# Nanobody replacements against a Deinococcus nucleotide hydrolase

The target is oxidized purine nucleoside triphosphate hydrolase from Deinococcus.

Target sequence: MKRCAVLLPTDGKRVLLGLKKRGFGQGKIVELGGKIEPGESPDDTARRELHEESNLQALDTHAAGEVIFEFSARPDLNLHVFVFVTHRWEGVPCESDEIAPEWFETAALPYARMWADAPHWLPQVLRGEQVKYRFVFADDGETIAQITLLEEHAH

Starting nanobody, numbered sequentially along the chain: QVQLVESGGGLVQAGGSLRLSCAASGRRSLRFFRGWFRQAPGKERESVAAIFPATGITHYADSVKGRFTISRDNSKNTVYLQMNSLKPEDTAVYYCAAGRTLDIGGLTGFAYWGQGTQVTVSS

The two are predicted to dock like this:
Amino acid sequence: MKRCAVLLPTDGKRVLLGLKKRGFGQGKIVELGGKIEPGESPDDTARRELHEESNLQALDTHAAGEVIFEFSARPDLNLHVFVFVTHRWEGVPCESDEIAPEWFETAALPYARMWADAPHWLPQVLRGEQVKYRFVFADDGETIAQITLLEEHAH
Amino acid sequence: QVQLVESGGGLVQAGGSLRLSCAASGRRSLRFFRGWFRQAPGKERESVAAIFPATGITHYADSVKGRFTISRDNSKNTVYLQMNSLKPEDTAVYYCAAGRTLDIGGLTGFAYWGQGTQVTVSS
Repeated sequence: MKRCAVLLPTDGKRVLLGLKKRGFGQGKIVELGGKIEPGESPDDTARRELHEESNLQALDTHAAGEVIFEFSARPDLNLHVFVFVTHRWEGVPCESDEIAPEWFETAALPYARMWADAPHWLPQVLRGEQVKYRFVFADDGETIAQITLLEEHAH
Repeated sequence: QVQLVESGGGLVQAGGSLRLSCAASGRRSLRFFRGWFRQAPGKERESVAAIFPATGITHYADSVKGRFTISRDNSKNTVYLQMNSLKPEDTAVYYCAAGRTLDIGGLTGFAYWGQGTQVTVSS
């Protein structure tokens, strides 16, 4: 399963996301991030990808959990994503070849332009909560067929 | 590990309203998906509605859309089913359920079940 990390810059009122310009998910608004490279921690990846895709340099990072995406019709696209948040950064967002960054109000997220999983976890992360979910996409690759809570803390 | 207790069932006239409650107890039960199901005499159990308490996102069976509303009060670890415009065909034992997995198309995958509460709608 491909391992990725994303980093969400937010001040509680707004969050930086991006229009995916090419590749899998082209045309959707997505979190900024990418594939974990050999020798990187998920945090390393989150910082590097945010800078590459938006020009922002994160000054802090906070682990916010993990999400697993499974595609029934295309299991080669399955992802394990490590989620991070930053509250402090330097720079001004700039467009890259892959992503057009855009600020969105946390009270008015563009779910109609995002993958169907986002409403189920993104608000929790933006409130400072931890998430750990598995989403199974149906055969159409767009609708969610199953949601599973992965973490159990009961002993 | 998770215990569920339904209440609020009873007899009501057609066109009337009734509110069911499902209190959950047990460690981390607020994190589970919650649902309502019903079983009429001689029929198979069917899904009614589901909610994820952490997000408030809801799902409904077509037969109850516009008439029933699922909601939650996280401070009480309780889920409600507000049933309006009740019909005799809504007569059933209503069960609440909880689980870690929600299969959205079928509203299935619930591992914990209450004992049920009877709802009877007279014509």

All structures and changes in binding here come from computation, not measurement.

## CDR1 and CDR3 around the target's strand

The first step is F32N in CDR1, where the binder's Phe32 only grazes the target's Leu149 and Glu152. Under F32N, predicted binding is essentially unaffected. Asn32 still brushes Leu149, and the binder's Arg100 picks up packing against that leucine. The ring seems to contribute little, and the starting design remains the running best.

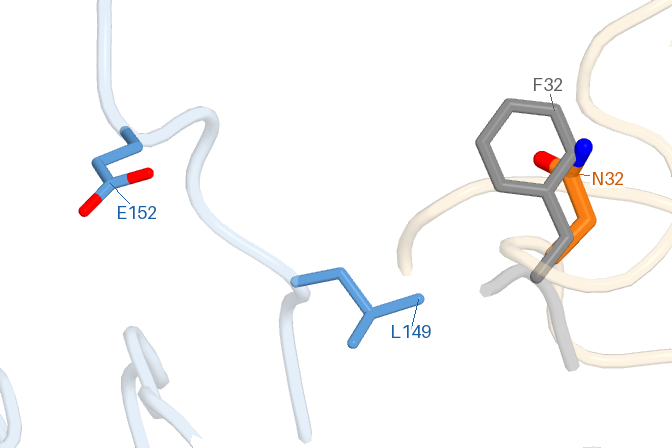
F32N near the target's Leu149 and Glu152, with the old side chain gray, the new one orange and target residues blue. These views use one predicted model apiece and draw its polar contacts as dashes; the description keeps to bonds found in a majority of the models.

Next comes G105P in CDR3, where Gly105 lightly touches the target's Ala145. I'd call G105P a predicted winner for binding. Pro105 rests properly against Ala145, so it probably helps by supplying nonpolar surface that glycine lacks, and perhaps by stiffening the loop. This variant becomes the running best.

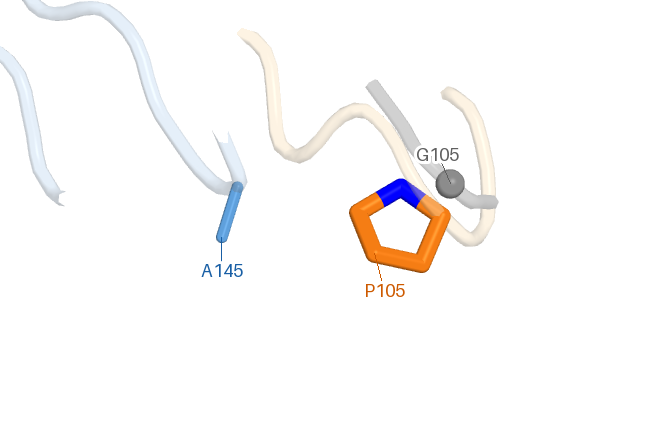
G105P beside the target's Ala145.

R31N replaces a CDR1 arginine that skims the target's Gln124 and Leu149. What this variant does to computed binding, relative to the running best, is essentially nothing. Asn31 keeps only a faint contact with Leu149. Neither side chain appears to engage much in this design, and the replacement is not kept.

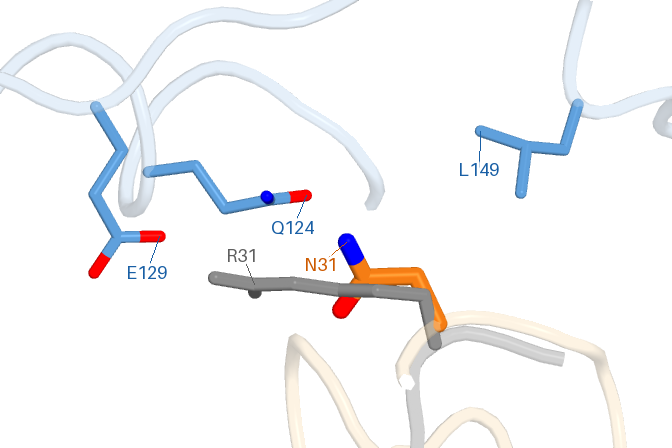
R31N with the target's Gln124, Glu129 and Leu149.

## CDR2 at the target's helix, and neighboring CDR1

T55R changes a CDR2 threonine that sits against the target's His120. Were the binder to take on T55R, the expected result would be a large loss of binding. Arg55 gives up His120 and just reaches the target's Arg127, although the binder's Phe33 and Phe52 gain contacts. A long, positive side chain probably fits poorly against this helix, especially near another arginine.

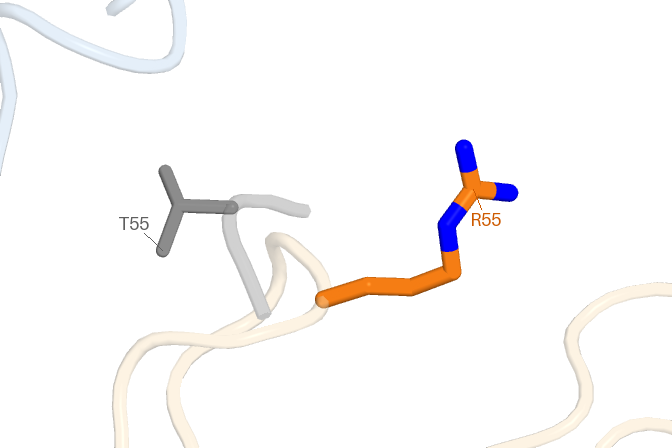
T55R, with the old binder laid onto the new pose and no target residue close enough to be drawn.

R28T alters a CDR1 residue in glancing contact with the target's Glu152, Ala154 and His155. Under R28T, modelled binding stays about the same. Thr28 brushes His153 and Ala154 instead. Both side chains merely skirt the end of the target chain, which may be why the choice matters so little.

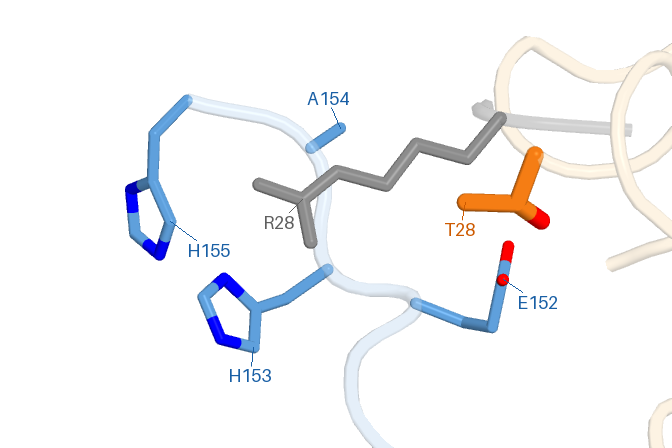
R28T beside the target's Glu152, His153, Ala154 and His155.

F52V removes a CDR2 ring that leans on the target's Tyr133. I'd call F52V neutral for predicted binding. Val52 makes no consistent target contact, while the binder's Phe33 gains one with Thr148. That may compensate, or the ring may matter less than it looks. Phe52 stays.

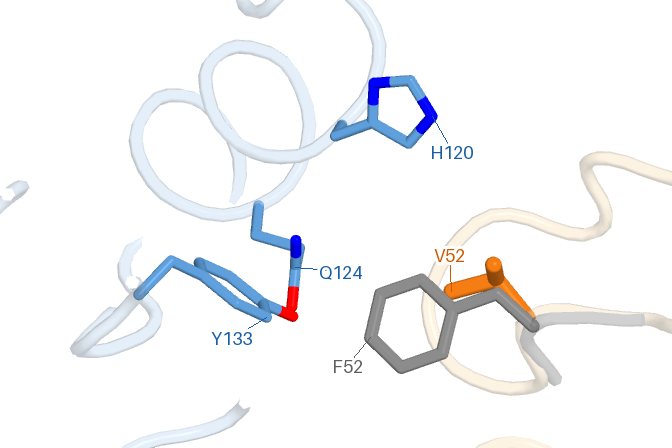
F52V with the target's His120, Gln124 and Tyr133.

F33Y adds a hydroxyl to the CDR1 ring lying against the target's Ile147. The variant's computed effect, relative to the running best, is to reduce binding sharply. Tyr33 still lies against Ile147, so the contacts don't explain the drop. My guess is that the hydroxyl is crowded or left without a partner in nonpolar surroundings.

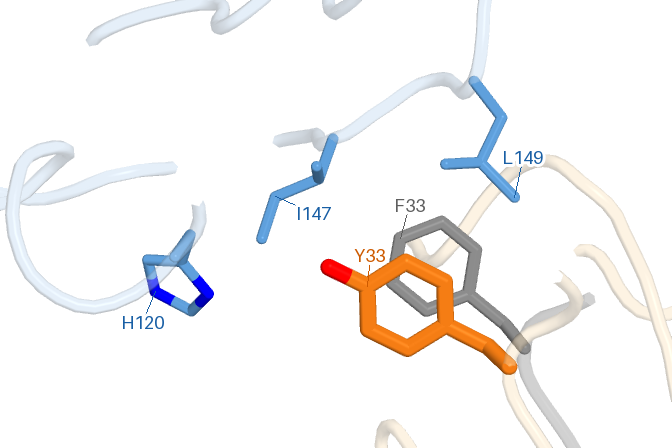
F33Y among the target's His120, Ile147 and Leu149.

T55A shortens the binder threonine that contacts the target's His120. Were the binder to take it on, the prediction would be a loss of binding. Ala55 only grazes Pro119. The binder's Phe52 trades Tyr133 for His120 and Ile147, and its Arg28 gains a salt bridge to Glu151. With arginine also faring poorly, I infer that threonine's compact, branched shape suits the helix surface.

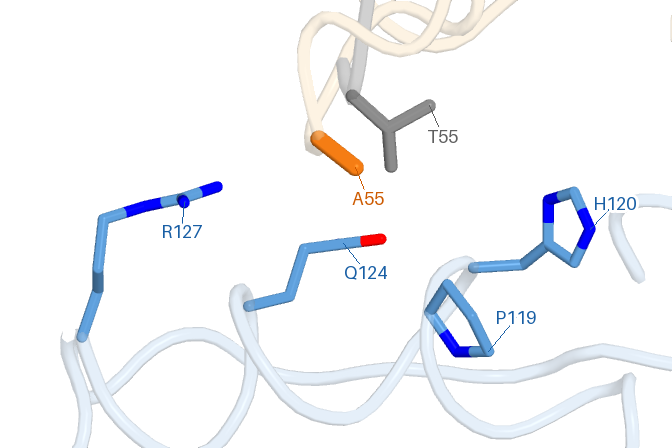
T55A with the target's Pro119, His120, Gln124 and Arg127.

## The CDR3 strand pairing and the CDR2 flank

D103T replaces a CDR3 aspartate that hydrogen bonds to the target's Gln146. Under D103T, binding is predicted to be about unchanged. Thr103 also hydrogen bonds to Gln146, suggesting that the negative charge is dispensable. The running best keeps Asp103 at this step.

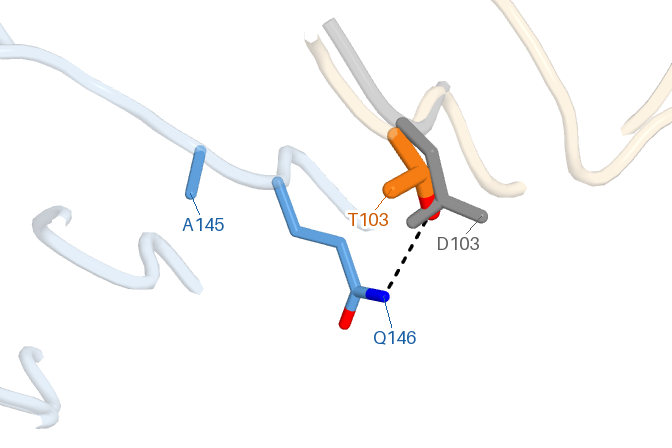
D103T beside the target's Ala145 and Gln146.

I57M changes the CDR2 isoleucine that nestles against the target's Pro119 and His120. I'd call I57M a loser for modelled binding. Met57 meets the same residues, so the contacts alone give no explanation. Possibly the flexible methionine fits less snugly than a stiffer, branched isoleucine.

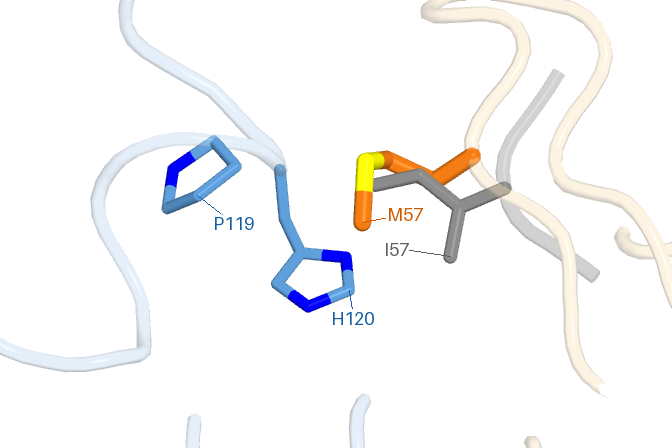
I57M against the target's Pro119 and His120.

L102E sits in CDR3, where Leu102 makes a backbone-to-backbone hydrogen bond with the target's Ile147. What the L102E variant does to predicted binding is reduce it severely. The complex can't be placed with any confidence, so there are no new contacts to trust. Glutamate could make the same backbone bond, which points to the side chain: a charge is probably unwelcome beside the nonpolar Ile147 and Leu149.

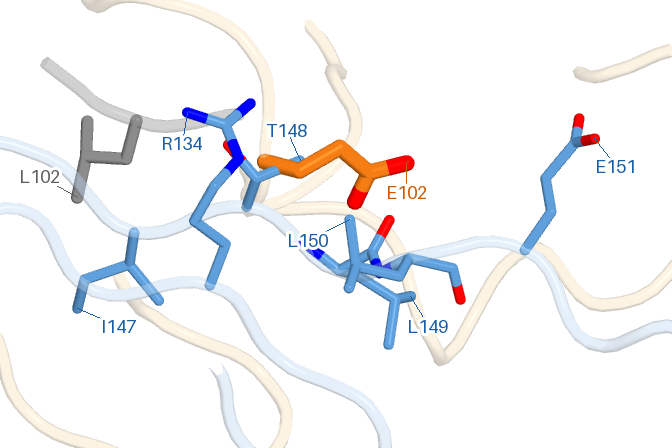
L102E laid onto the earlier design's pose, with the target's Arg134 and Ile147 through Glu151.

F52Y puts a hydroxyl on the binder ring that contacts the target's Tyr133. Were the binder to adopt F52Y, the expected result would be weaker binding. Tyr52 keeps that packing and even adds a hydrogen bond to Tyr133. Since valine is tolerated, the trouble is probably the added bulk or the cost of stripping water from the hydroxyl, which the new bond may not repay.

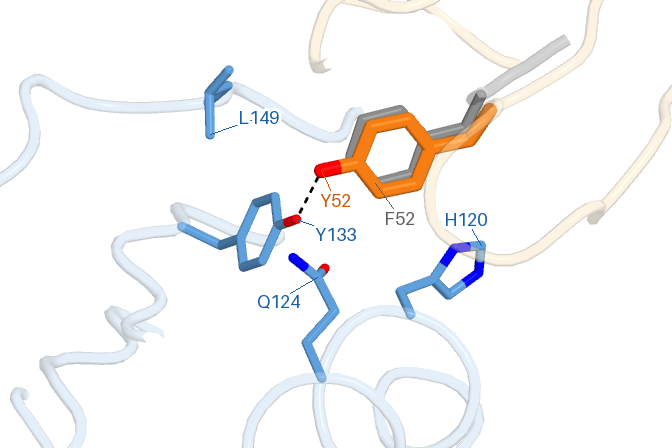
F52Y with the target's His120, Gln124, Tyr133 and Leu149.

D103I puts a nonpolar residue where the binder's Asp103 hydrogen bonds to the target's Gln146. Under D103I, computed binding is better. Ile103 loses the hydrogen bond and lies against Gln146 instead. Threonine keeps the bond and gains nothing, so I infer that nonpolar coverage is worth more here. Isoleucine also favors the extended backbone used in strand pairing. The running best now carries D103I/G105P.

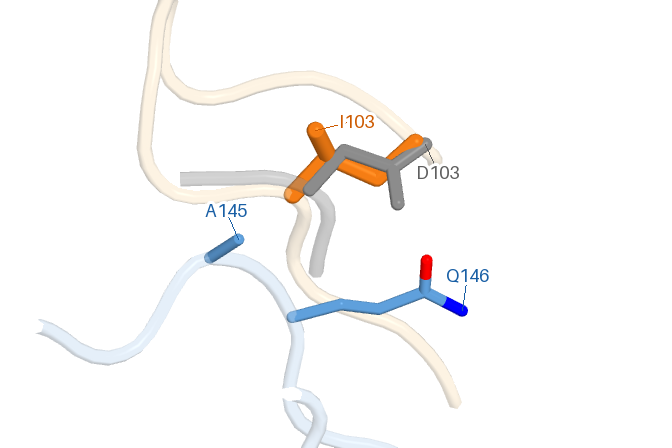
D103I beside the target's Ala145 and Gln146.

T55R is tried on this new background, where the binder's Thr55 still touches the target's His120. I'd call it a heavy loser for predicted binding. Arg55 again only brushes Arg127, and this time the binder sits differently. Its Ile57 loses Pro119, while its Arg31 forms a salt bridge with Glu152 and its Phe52 reaches Ile147. The repeat supports a local mismatch in size or charge.

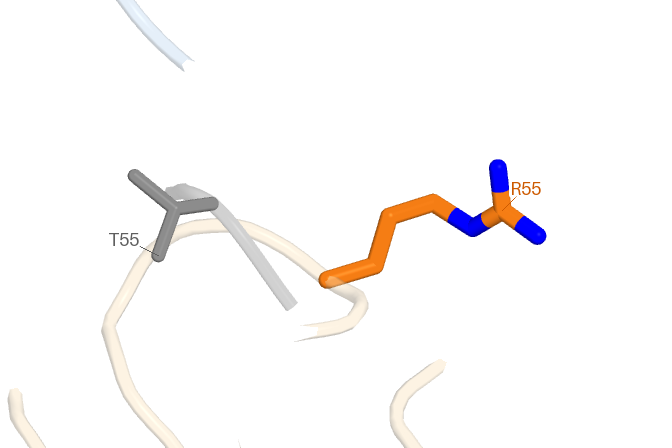
T55R on the D103I/G105P background, with the old binder laid onto the new pose and no target residue near enough to be drawn.

I57P replaces the binder isoleucine resting on the target's Pro119 and His120. The variant's modelled effect, relative to the running best, is to reduce binding. Pro57 keeps only a light touch on both, and the binder moves. Its Thr55 leaves His120 and gains a backbone hydrogen bond involving Arg127, while its Phe52 and Pro53 meet Ile147 and Leu149 respectively. Proline may be too short or may distort the loop. Together with methionine, it suggests that shape matters beyond being nonpolar.

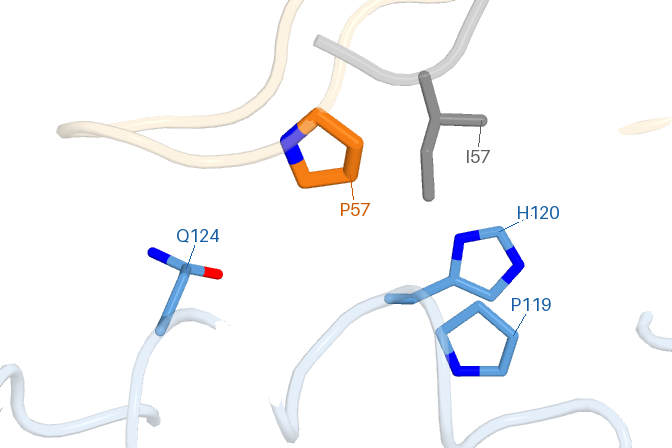
I57P with the target's Pro119, His120 and Gln124.

## CDR1 over Ile147 and Leu149

F33M replaces the binder ring that spans the target's Ile147 and Leu149. Were the binder to take on F33M, the prediction would be no real change in binding. Met33 holds Ile147 but loses Leu149, and the binder's Phe52 also settles against Ile147. Set beside the tyrosine result, this suggests the position needs nonpolar character more than aromaticity. Phe33 stays.

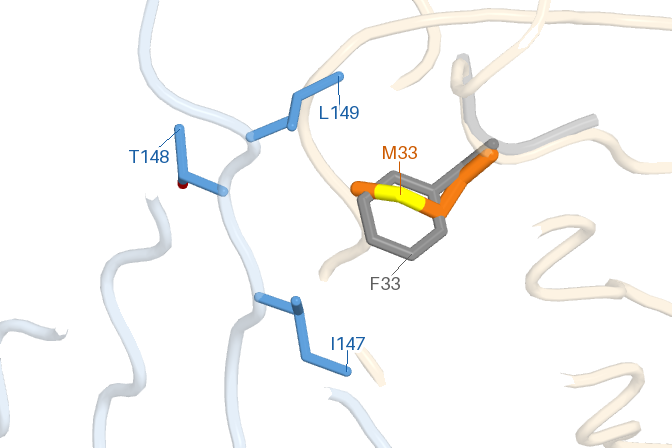
F33M beside the target's Ile147, Thr148 and Leu149.

R31N is tried on the D103I/G105P design, where the binder's Arg31 lies against the target's His153. Under R31N, predicted binding is better. Asn31 now sits firmly against Leu149, although the binder's Thr55 loses its His120 contact. The same replacement was neutral before D103I, when it only brushed Leu149. Perhaps Ile103 subtly reseats the binder so that the shorter side chain fits. R31N is kept.

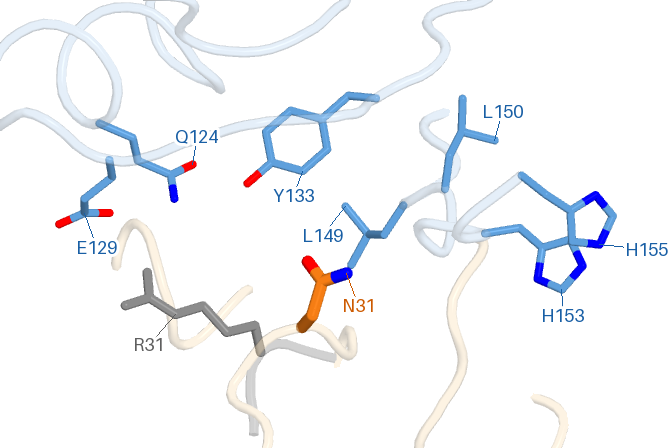
R31N with nearby target residues, including Tyr133, Leu149, His153 and His155.

## The interface as a whole

The overall best design is R31N/D103I/G105P. It is predicted to bind far better than the start, with a confidently modelled interface.

Final sequence: QVQLVESGGGLVQAGGSLRLSCAASGRRSLNFFRGWFRQAPGKERESVAAIFPATGITHYADSVKGRFTISRDNSKNTVYLQMNSLKPEDTAVYYCAAGRTLIIPGLTGFAYWGQGTQVTVSS

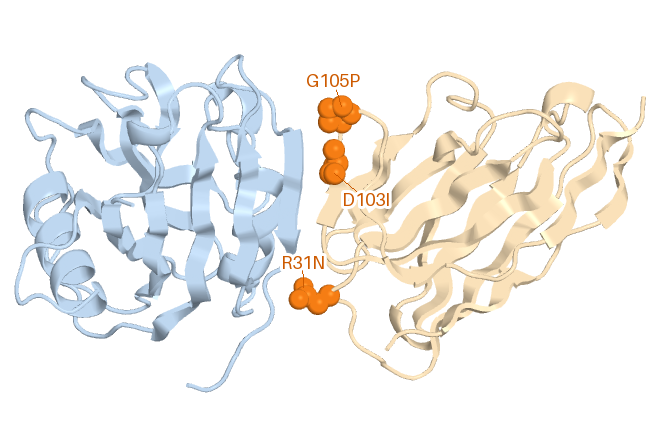
The whole final complex, with the target pale blue, the binder pale orange and the side chains that differ from the start as orange spheres.

The predictions favor a CDR3 that pairs with the target's strand. The binder's Arg100, Leu102 and Ile104 make backbone hydrogen bonds to Leu149, Ile147 and Ala145 respectively. Thr101 hydrogen bonds to the target's Thr148, and Arg100 forms a salt bridge with its Glu151, though binder positions 100, 101 and 104 were never varied. Along this stretch the predictions prefer nonpolar side chains: leucine over glutamate at 102, isoleucine at 103 against the target's Gln146, and proline at 105 against its Ala145.

Over the target's Ile147, Leu149 and Tyr133, they favor nonpolar residues without a hydroxyl: phenylalanine or methionine at binder position 33, and phenylalanine or valine at 52. Asn31 helps beside Leu149 once Ile103 is present, while binder positions 28 and 32 appear tolerant. Against the helix carrying Pro119, His120 and Gln124, they favor the binder's branched Thr55 and Ile57.

By these predictions, avoid tyrosine at binder positions 33 and 52, arginine or alanine at 55, methionine or proline at 57, and glutamate at 102.